Redesigning a minibinder against bacterioferritin

The target is bacterial bacterioferritin, with the sequence: MGQLQPPKEPYNLDVIKQQARQSIEQGAVTQDYPLNVEEACRHLNTALATEIMCVLRYKHHQIIAKGIDAPQVVAEFAEHAADEERHMMMLAERINLLGGNPDFNPGTVIERTATEFGSGDNIYQLIEDDLVAERIAIMVYRELIEWFGAKDPTTRRMLEEILKDEEDHADDLSDLLKKNKKNIEKL

The starting design is a 67-residue minibinder: QFPFDRDAAFEVFAQALEEFKRSARNGNDAAQPKFFRTFIRALDRLAENGDPDLADELLRRFFDALS

Predicted starting complex, target first:
Amino acid sequence: MGQLQPPKEPYNLDVIKQQARQSIEQGAVTQDYPLNVEEACRHLNTALATEIMCVLRYKHHQIIAKGIDAPQVVAEFAEHAADEERHMMMLAERINLLGGNPDFNPGTVIERTATEFGSGDNIYQLIEDDLVAERIAIMVYRELIEWFGAKDPTTRRMLEEILKDEEDHADDLSDLLKKNKKNIEKL
Amino acid sequence: QFPFDRDAAFEVFAQALEEFKRSARNGNDAAQPKFFRTFIRALDRLAENGDPDLADELLRRFFDALS
């Protein structure tokens, strides 16, 4: 038996100490941040625009569904809108921490407008339109989670939390569709 | 005496829009979250009334203001 070597350290502390003083004005974004920060913030700003649209869509549907006497559906839309507003702030806070500027102007990303808000004239169509939007969000967040990957685990964890909420929303909307399809069929 | 006040909802939106426009001209992005939150409060007031025509109009004005 030769001599055993101690385990290799997972980091070089002298290098870390030297890097810690570089670019100190960037705060929590250390010199070794492995992604392009501008690109990361652009992707998060696209997600922010998507969340803004989701808040507006749910609020609109909450308003017009109320006029057709559907209190349970209105309550679900209001709950989902509150979650989307929280997601907006999570994204905005992360963009700000990375040194970007949160962009609450959805116009450059969202070119389709009020036509999607005025398409449904019954509660079943409102629920279906929201479920389609949630399914799109689910797919987009999965792509973003992969893009940030292991290189920014804090952003990935945030996106995973949002994805879980969107999946819960889709499940809730699917249940509402089944309930409201039966009501329409009795007519 | 608390009927829904349509004019009050549009006045809140109009004030928020002017603050947003002023901030945009001055390059101050910090006002954008306040504008959006004020707009959401206006929508909440419309939700209490259940007036879909007003909701469509307010949303149209919001998207026009941001385009």
């Amino acid at each position: 038996m030769g001599q055993l070597q101690p385990p290799k350290e997972p980091y070089n502390l002298d290098v870390i100490k030297q890097q810690a003083r570089q670019s100190i004005e960037q705060g929590a974004v250390t010199q070794d941040y492995p992604l392009n920060v501008e690109e990361a913030c652009r992707h998060l700003n696209t997600a922010l625009a998507t969340e803004i649209m989701c808040v507006l869509r749910y609020k609109h549907h909450q308003i017009i569904a109320k006029g057709i006497d559907a209190p349970q559906v209105v309550a679900e839309f209001a709950e989902h809108a509150a979650d989307e507003e929280r997601h907006m702030m999570m994204l905005a806070e992360r963009i700000n921490l990375l040194g970007g500027n949160p962009d609450f102007n959805p116009g450059t990303v969202i070119e389709r407008t009020a036509t999607e808000f005025g398409s449904g004239d019954n509660i079943y169509q409102l629920i279906e339109d929201d479920l389609v939007a949630e399914r799109i969000a689910i797919m987009v967040y999965r792509e973003l989670i992969e893009w940030f990957g292991a290189k920014d685990p804090t952003t990935r964890r945030m996106l995973e939390e949002i994805l879980k909420d969107e999946e819960d929303h889709a499940d809730d909307l699917s249940d509402l569709l089944k309930k409201n399809k039966k009501n329409i069929e009795k007519l | 005496q608390f009927p829904f006040d349509r004019d009050a909802a549009f006045e809140v939106f109009a004030q928020a829009l002017e603050e947003f426009k002023r901030s945009a001209r001055n390059g101050n992005d910090a006002a954008q979250p306040k504008f959006f939150r004020t707009f959401i409060r206006a929508l909440d007031r419309l939700a209490e009334n259940g007036d879909p025509d007003l909701a469509d109009e307010l949303l149209r004005r919001f998207f026009d203001a941001l385009s």

Every structure here is a prediction, and every statement about binding is inferred from those predictions, not measured.

The first round makes the changes P33A and A47F in the binder's second helix, and the pair is predicted to be helpful. A47 touched the target's I63 and made a backbone hydrogen bond to K66. The larger phenylalanine packs against target residues Q62, I63, K66 and V74, whereas A33 keeps little of the proline's contact with target F104. The broader coverage at 47 plausibly explains the gain, though neither change is tested alone. This variant becomes the current lead.

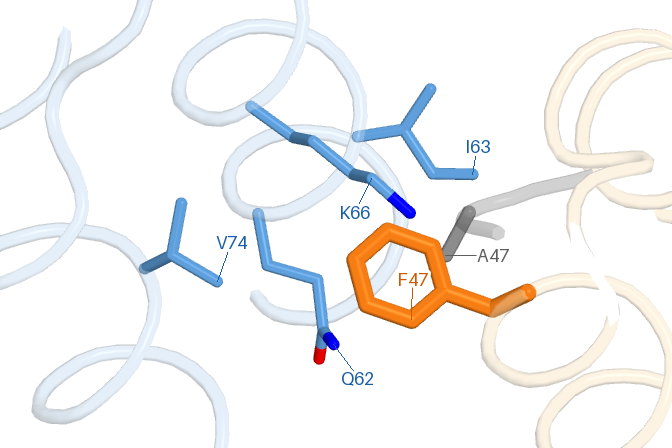
A47F beside target residues Q62, I63, K66 and V74, with the old side chain in gray, the new one in orange and the target in blue. Each close-up shows one of several predicted models, with close polar atoms joined by dashes; some don't hold up in repeat predictions, and the text doesn't count them.

Round two introduces P52K, L59D and F63D in the third helix, and the modelled interaction gets much weaker. The binder's L59 had rested on target L56 and H60, and its F63 on target M53, L56 and I110, while P52 only grazed the target. The variant cannot be placed reliably, so its contacts are unknown. Burying carboxylates against a largely nonpolar surface is a likely cost, and the changes are discarded.

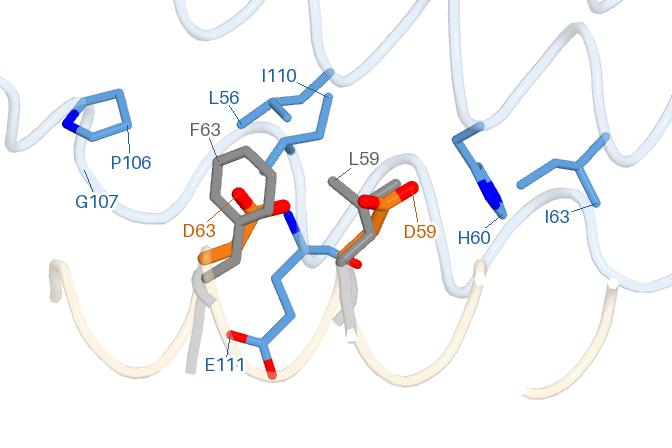
F63D and L59D, with the variant laid onto the earlier design's pose, near target L56, H60, I63, P106, G107, I110 and E111.

With Q32Y and F62M, the third variant underperforms the current lead in silico. The binder's Q32 had packed against target F104, and its F62 against target L56. No trustworthy arrangement emerges for the new complex, so the loss cannot be traced to either the bulky tyrosine or the flexible methionine. Neither is kept.

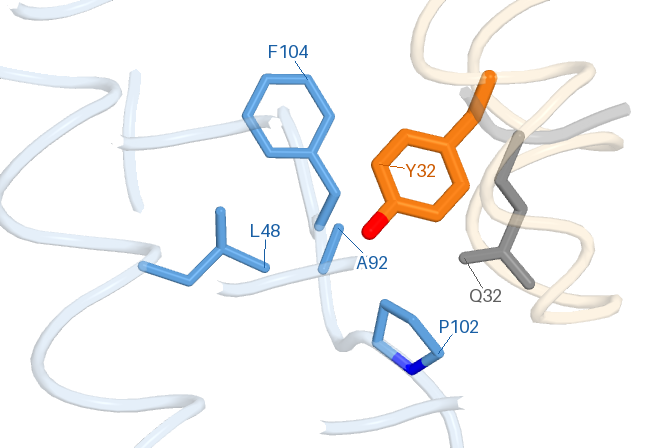
Q32Y with target residues L48, A92, P102 and F104.

Round four combines R37Y, R41H and F62V, which together are predicted to be very harmful. In the current lead, R37 lies against target M89 and R41 forms a salt bridge with target E85. The variant's position is uncertain, but a short, mostly neutral histidine is a poor substitute in a salt bridge, and valine has less reach than phenylalanine toward target L56. All three original residues stay.

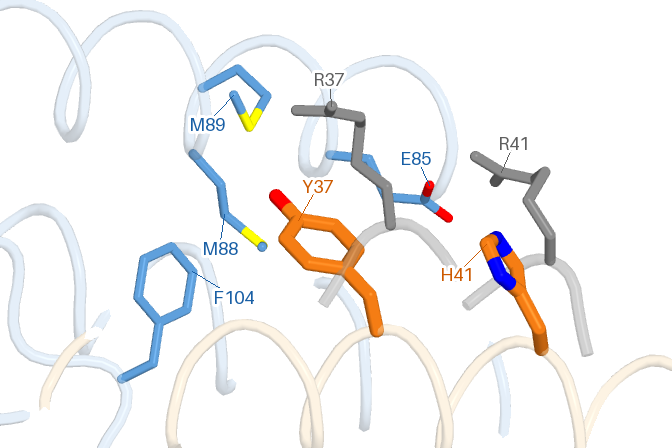
R37Y and R41H near the target's E85, M88, M89 and F104.

In round five, Q32K is made alone, and the modelled interaction weakens. Again there is no dependable placement to inspect. The glutamine, which is retained, packs on target F104 and in the starting design also hydrogen-bonds to its backbone. A compact, neutral amide may fit against this loop in a way that lysine cannot.

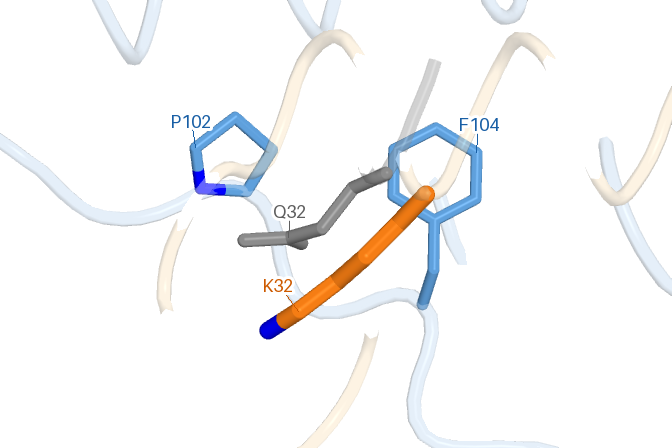
Q32K next to target P102 and F104.

The sixth round tries F47I, which outperforms the current lead in silico and is adopted. Where phenylalanine spread across target Q62, I63, K66 and V74, isoleucine packs only on I63, so the contacts do not explain the gain. A smaller aliphatic group may sit more comfortably here, and the wide coverage seen in round one is evidently not essential.

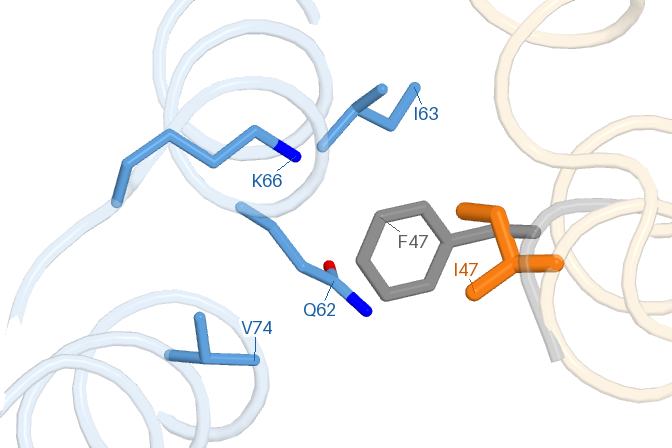
F47I among target residues Q62, I63, K66 and V74.

Round seven makes the single change D29S, and the modelled interaction gets stronger. Serine preserves the aspartate's packing on target P102 and adds a hydrogen bond to target N101, although the binder's L66 loses touch with target V109. A small, uncharged hydroxyl seems to suit this loop better than a carboxylate, which is costlier to draw out of water. S29 is carried forward.

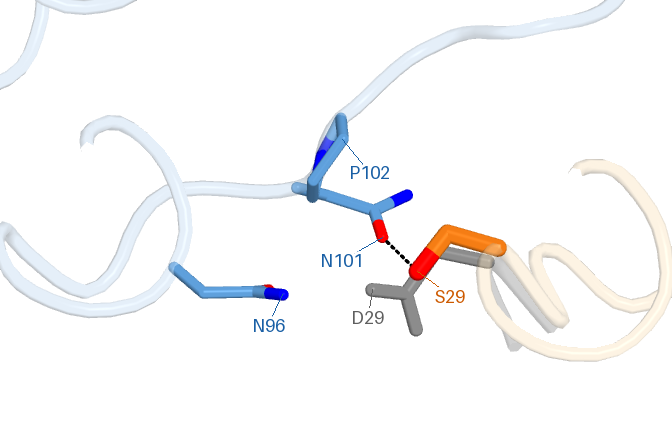
D29S beside the target's N96, N101 and P102.

F62W and F63H, paired in round eight, are predicted to be harmful. Both of the binder's phenylalanines had packed on target L56. Tryptophan finds no consistent contact, and histidine touches target M53 and F117 but leaves L56. The binder's A33 picks up target M89, yet losing nonpolar cover over L56 probably matters more. The current lead stands.

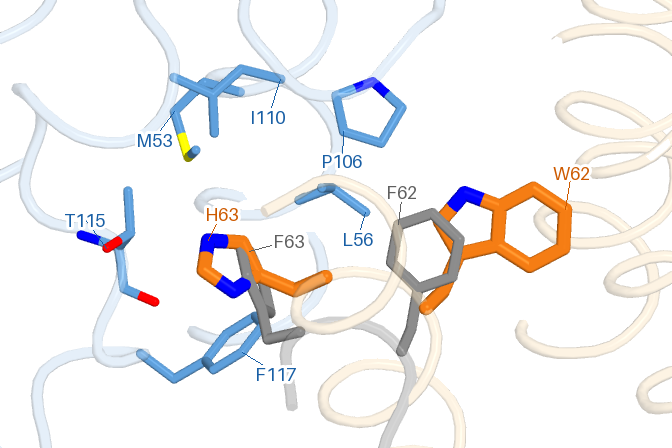
F63H and F62W with target M53, L56, P106, I110, T115 and F117.

The ninth variant carries F36Y, D56T, L59I and L66N, and it underperforms by a wide margin in silico. The binder's F36 had nestled among target I52, V55, L56 and M88. Tyrosine gives up V55 and L56 and instead reaches target F104, hydrogen-bonding to its backbone. T56 loses the aspartate's hydrogen bond to target H60, I59 trades target L56 and K59 for F117, and N66 lacks the leucine's packing on target P106. A few contacts appear elsewhere, but disturbed hydrophobic packing is a reasonable explanation, with no single change identifiable as the cause. The set is dropped.

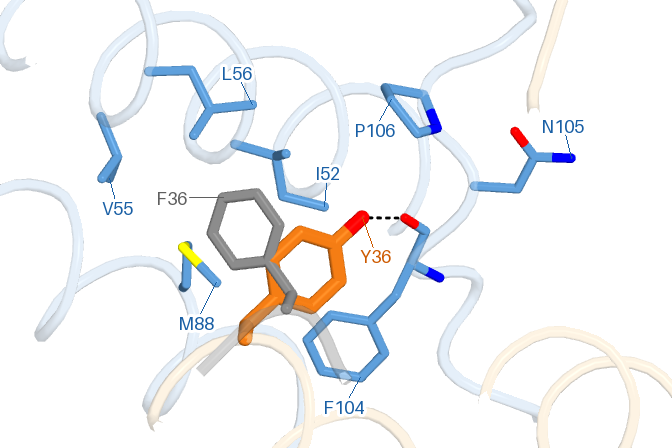
F36Y among target residues I52, V55, L56, M88, F104, N105 and P106.

Round ten brings F20H, S29A and I40V, and the modelled interaction becomes weaker. H20 only brushes target F104 and N105, on which the phenylalanine had packed. A29 still touches target P102 but has no hydroxyl for N101, while V40 keeps the isoleucine's contact with target V55. The lost packing and hydrogen bond may both contribute, and none of the changes is retained.

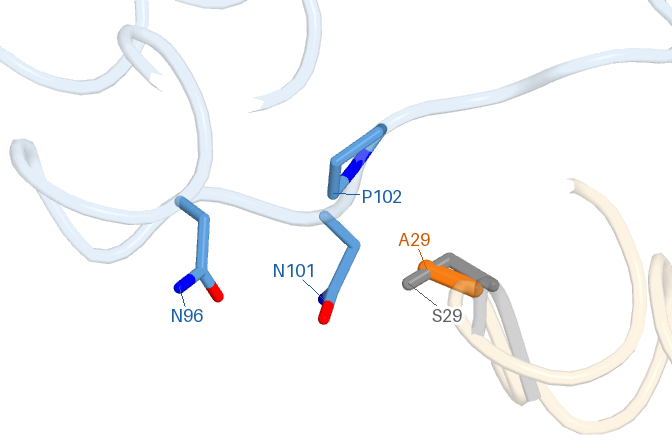
S29A near target N96, N101 and P102.

In round eleven, P52V and L66F together outperform the current lead in silico. The proline had scarcely reached target I63, whereas valine packs on target K66 and G67. The binder's F66 lies on target P106, as the leucine did, and aromatic rings often pack well against proline. Elsewhere, binder I40 gains target K59 and binder I47 gains target Q62 and K66, while binder D56 loses its hydrogen bond and binder L59 slips off target L56. The added packing appears to outweigh these losses, and both changes are kept.

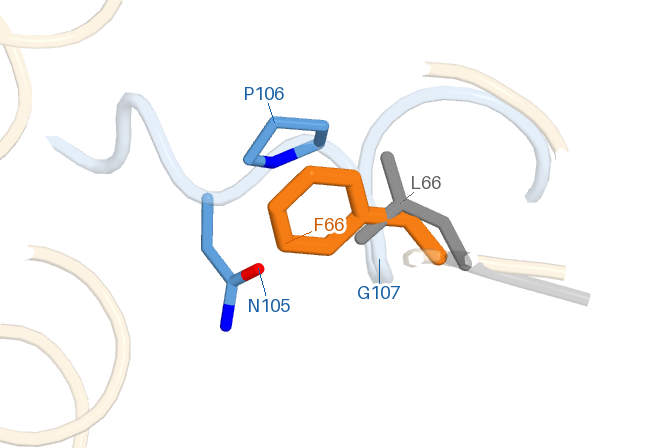
L66F beside target residues N105, P106 and G107.

Round twelve tests F63L, which is predicted to be harmless but brings no clear gain. Leucine holds on to target F117 and lets go of target L56, suggesting that a smaller hydrophobic side chain can suffice here. The current lead keeps its phenylalanine.

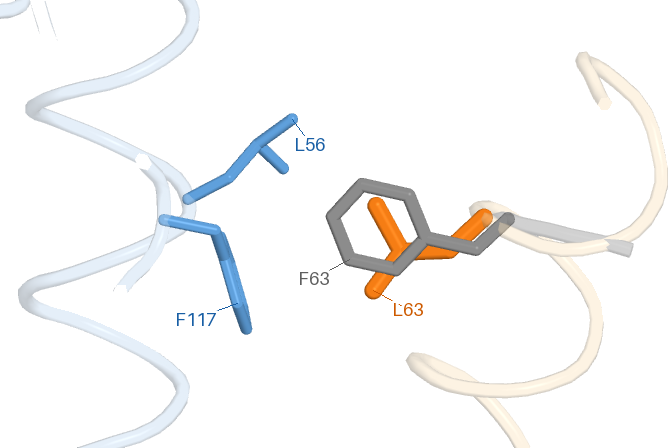
F63L with the target's L56 and F117.

D56E and L59F, in round thirteen, leave the modelled interaction about as strong as before. The longer glutamate restores a hydrogen bond to target H60, which the aspartate now hardly reaches. Phenylalanine extends the leucine's contact with H60 to target L56 and F117. These additions look favorable but yield no clear advantage, and the pair is not adopted.

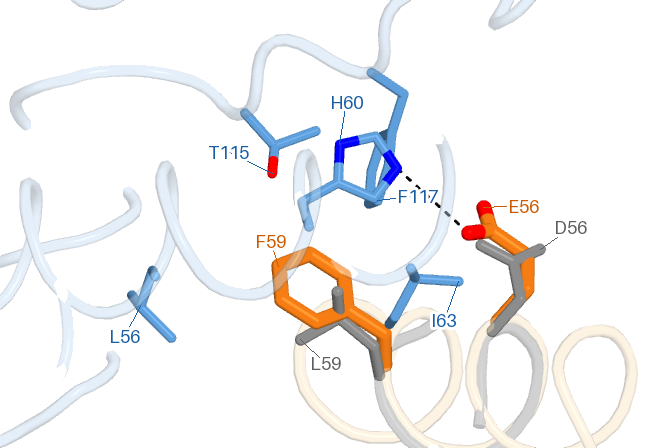
L59F and D56E near target L56, H60, I63, T115 and F117.

Round fourteen repeats D56E and L59F alongside A16I and S23A, and the combination is predicted to be helpful. E56 again bonds to target H60, and F59 covers target L56, H60, I63 and F117, while the binder's F63 leaves L56. Positions 16 and 23, in the first helix, make no stable target contact before or after, yet they are all that separates this variant from the previous one. They may act indirectly, by firming up the binder's fold. All four changes enter the current lead.

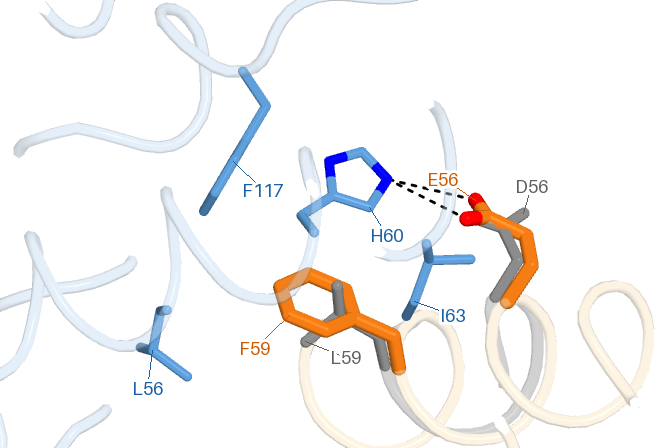
L59F and D56E against target residues L56, H60, I63 and F117.

With A24L, A42L and F63L in round fifteen, the modelled interaction strengthens. L24 packs on target N105, as alanine did, and position 42 still has no lasting target contact. L63 keeps target I110 and F117 but loses A114. Meanwhile binder R37 gains a salt bridge to target E85, and binder F20 and A33 gain target F104 and M89 respectively, although hydrogen bonds to the backbone or side chains around target N101 and N105 are lost. Since F63L alone was neutral in an earlier design, the other two leucines may help by adjusting how the helices sit. All three are kept.

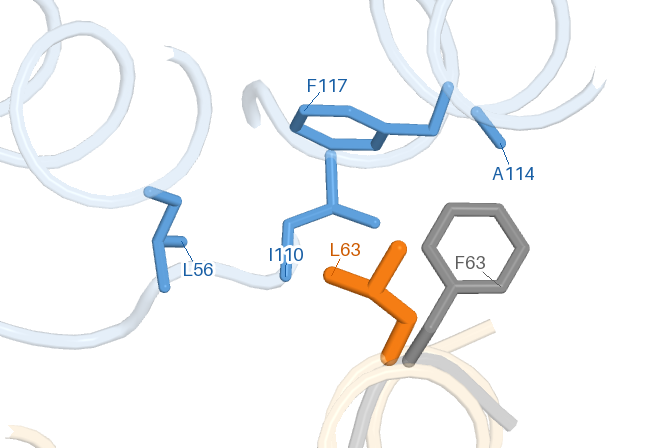
F63L beside target L56, I110, A114 and F117.

This variant is the best overall, with a confidently modelled interface, and it far outperforms the starting design in silico. Its sequence is: QFPFDRDAAFEVFAQILEEFKRALRNGNSAAQAKFFRTFIRLLDRLIENGDVDLAEELFRRFLDAFS

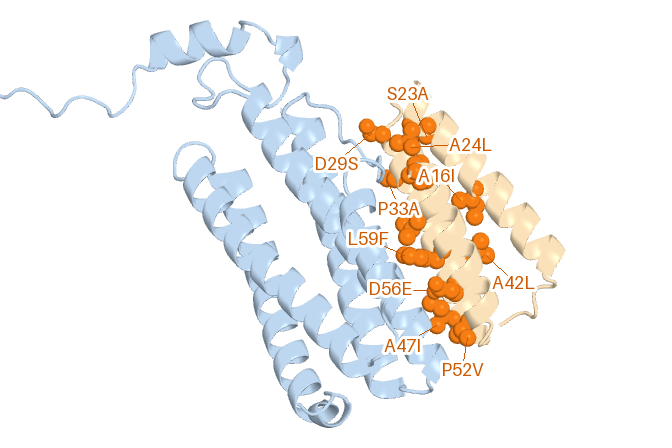
The whole final complex, with the target in pale blue, the binder in pale orange and side chains that differ from the start as orange spheres.

For this target, the predictions favor a hydrophobic center supplied by the binder's second and third helices. Binder F36 fits among target I52, V55, L56 and M88, with I40 alongside. Phenylalanines at binder positions 59 and 62 cover target L56, leucine or phenylalanine at 63 meets target F117, and F66 and F20 rest on target P106. Toward target I63 and K66, the modest aliphatic side chains of binder I47 and V52 are favored.

Around this center, the predictions favor well-matched polar groups: a small hydroxyl at binder position 29 for target N101, glutamine at 32 for the backbone of target F104, arginines at 37 and 41 for target E85, aspartate at 44 for target K59, and glutamate at 56 for target H60. Nonpolar residues away from the interface may also help by supporting the fold. The predictions argue against lysine at binder position 32 and, less directly because these changes came in groups, against charged or polar groups in the hydrophobic center, replacing F62, and giving up the arginines that face target E85.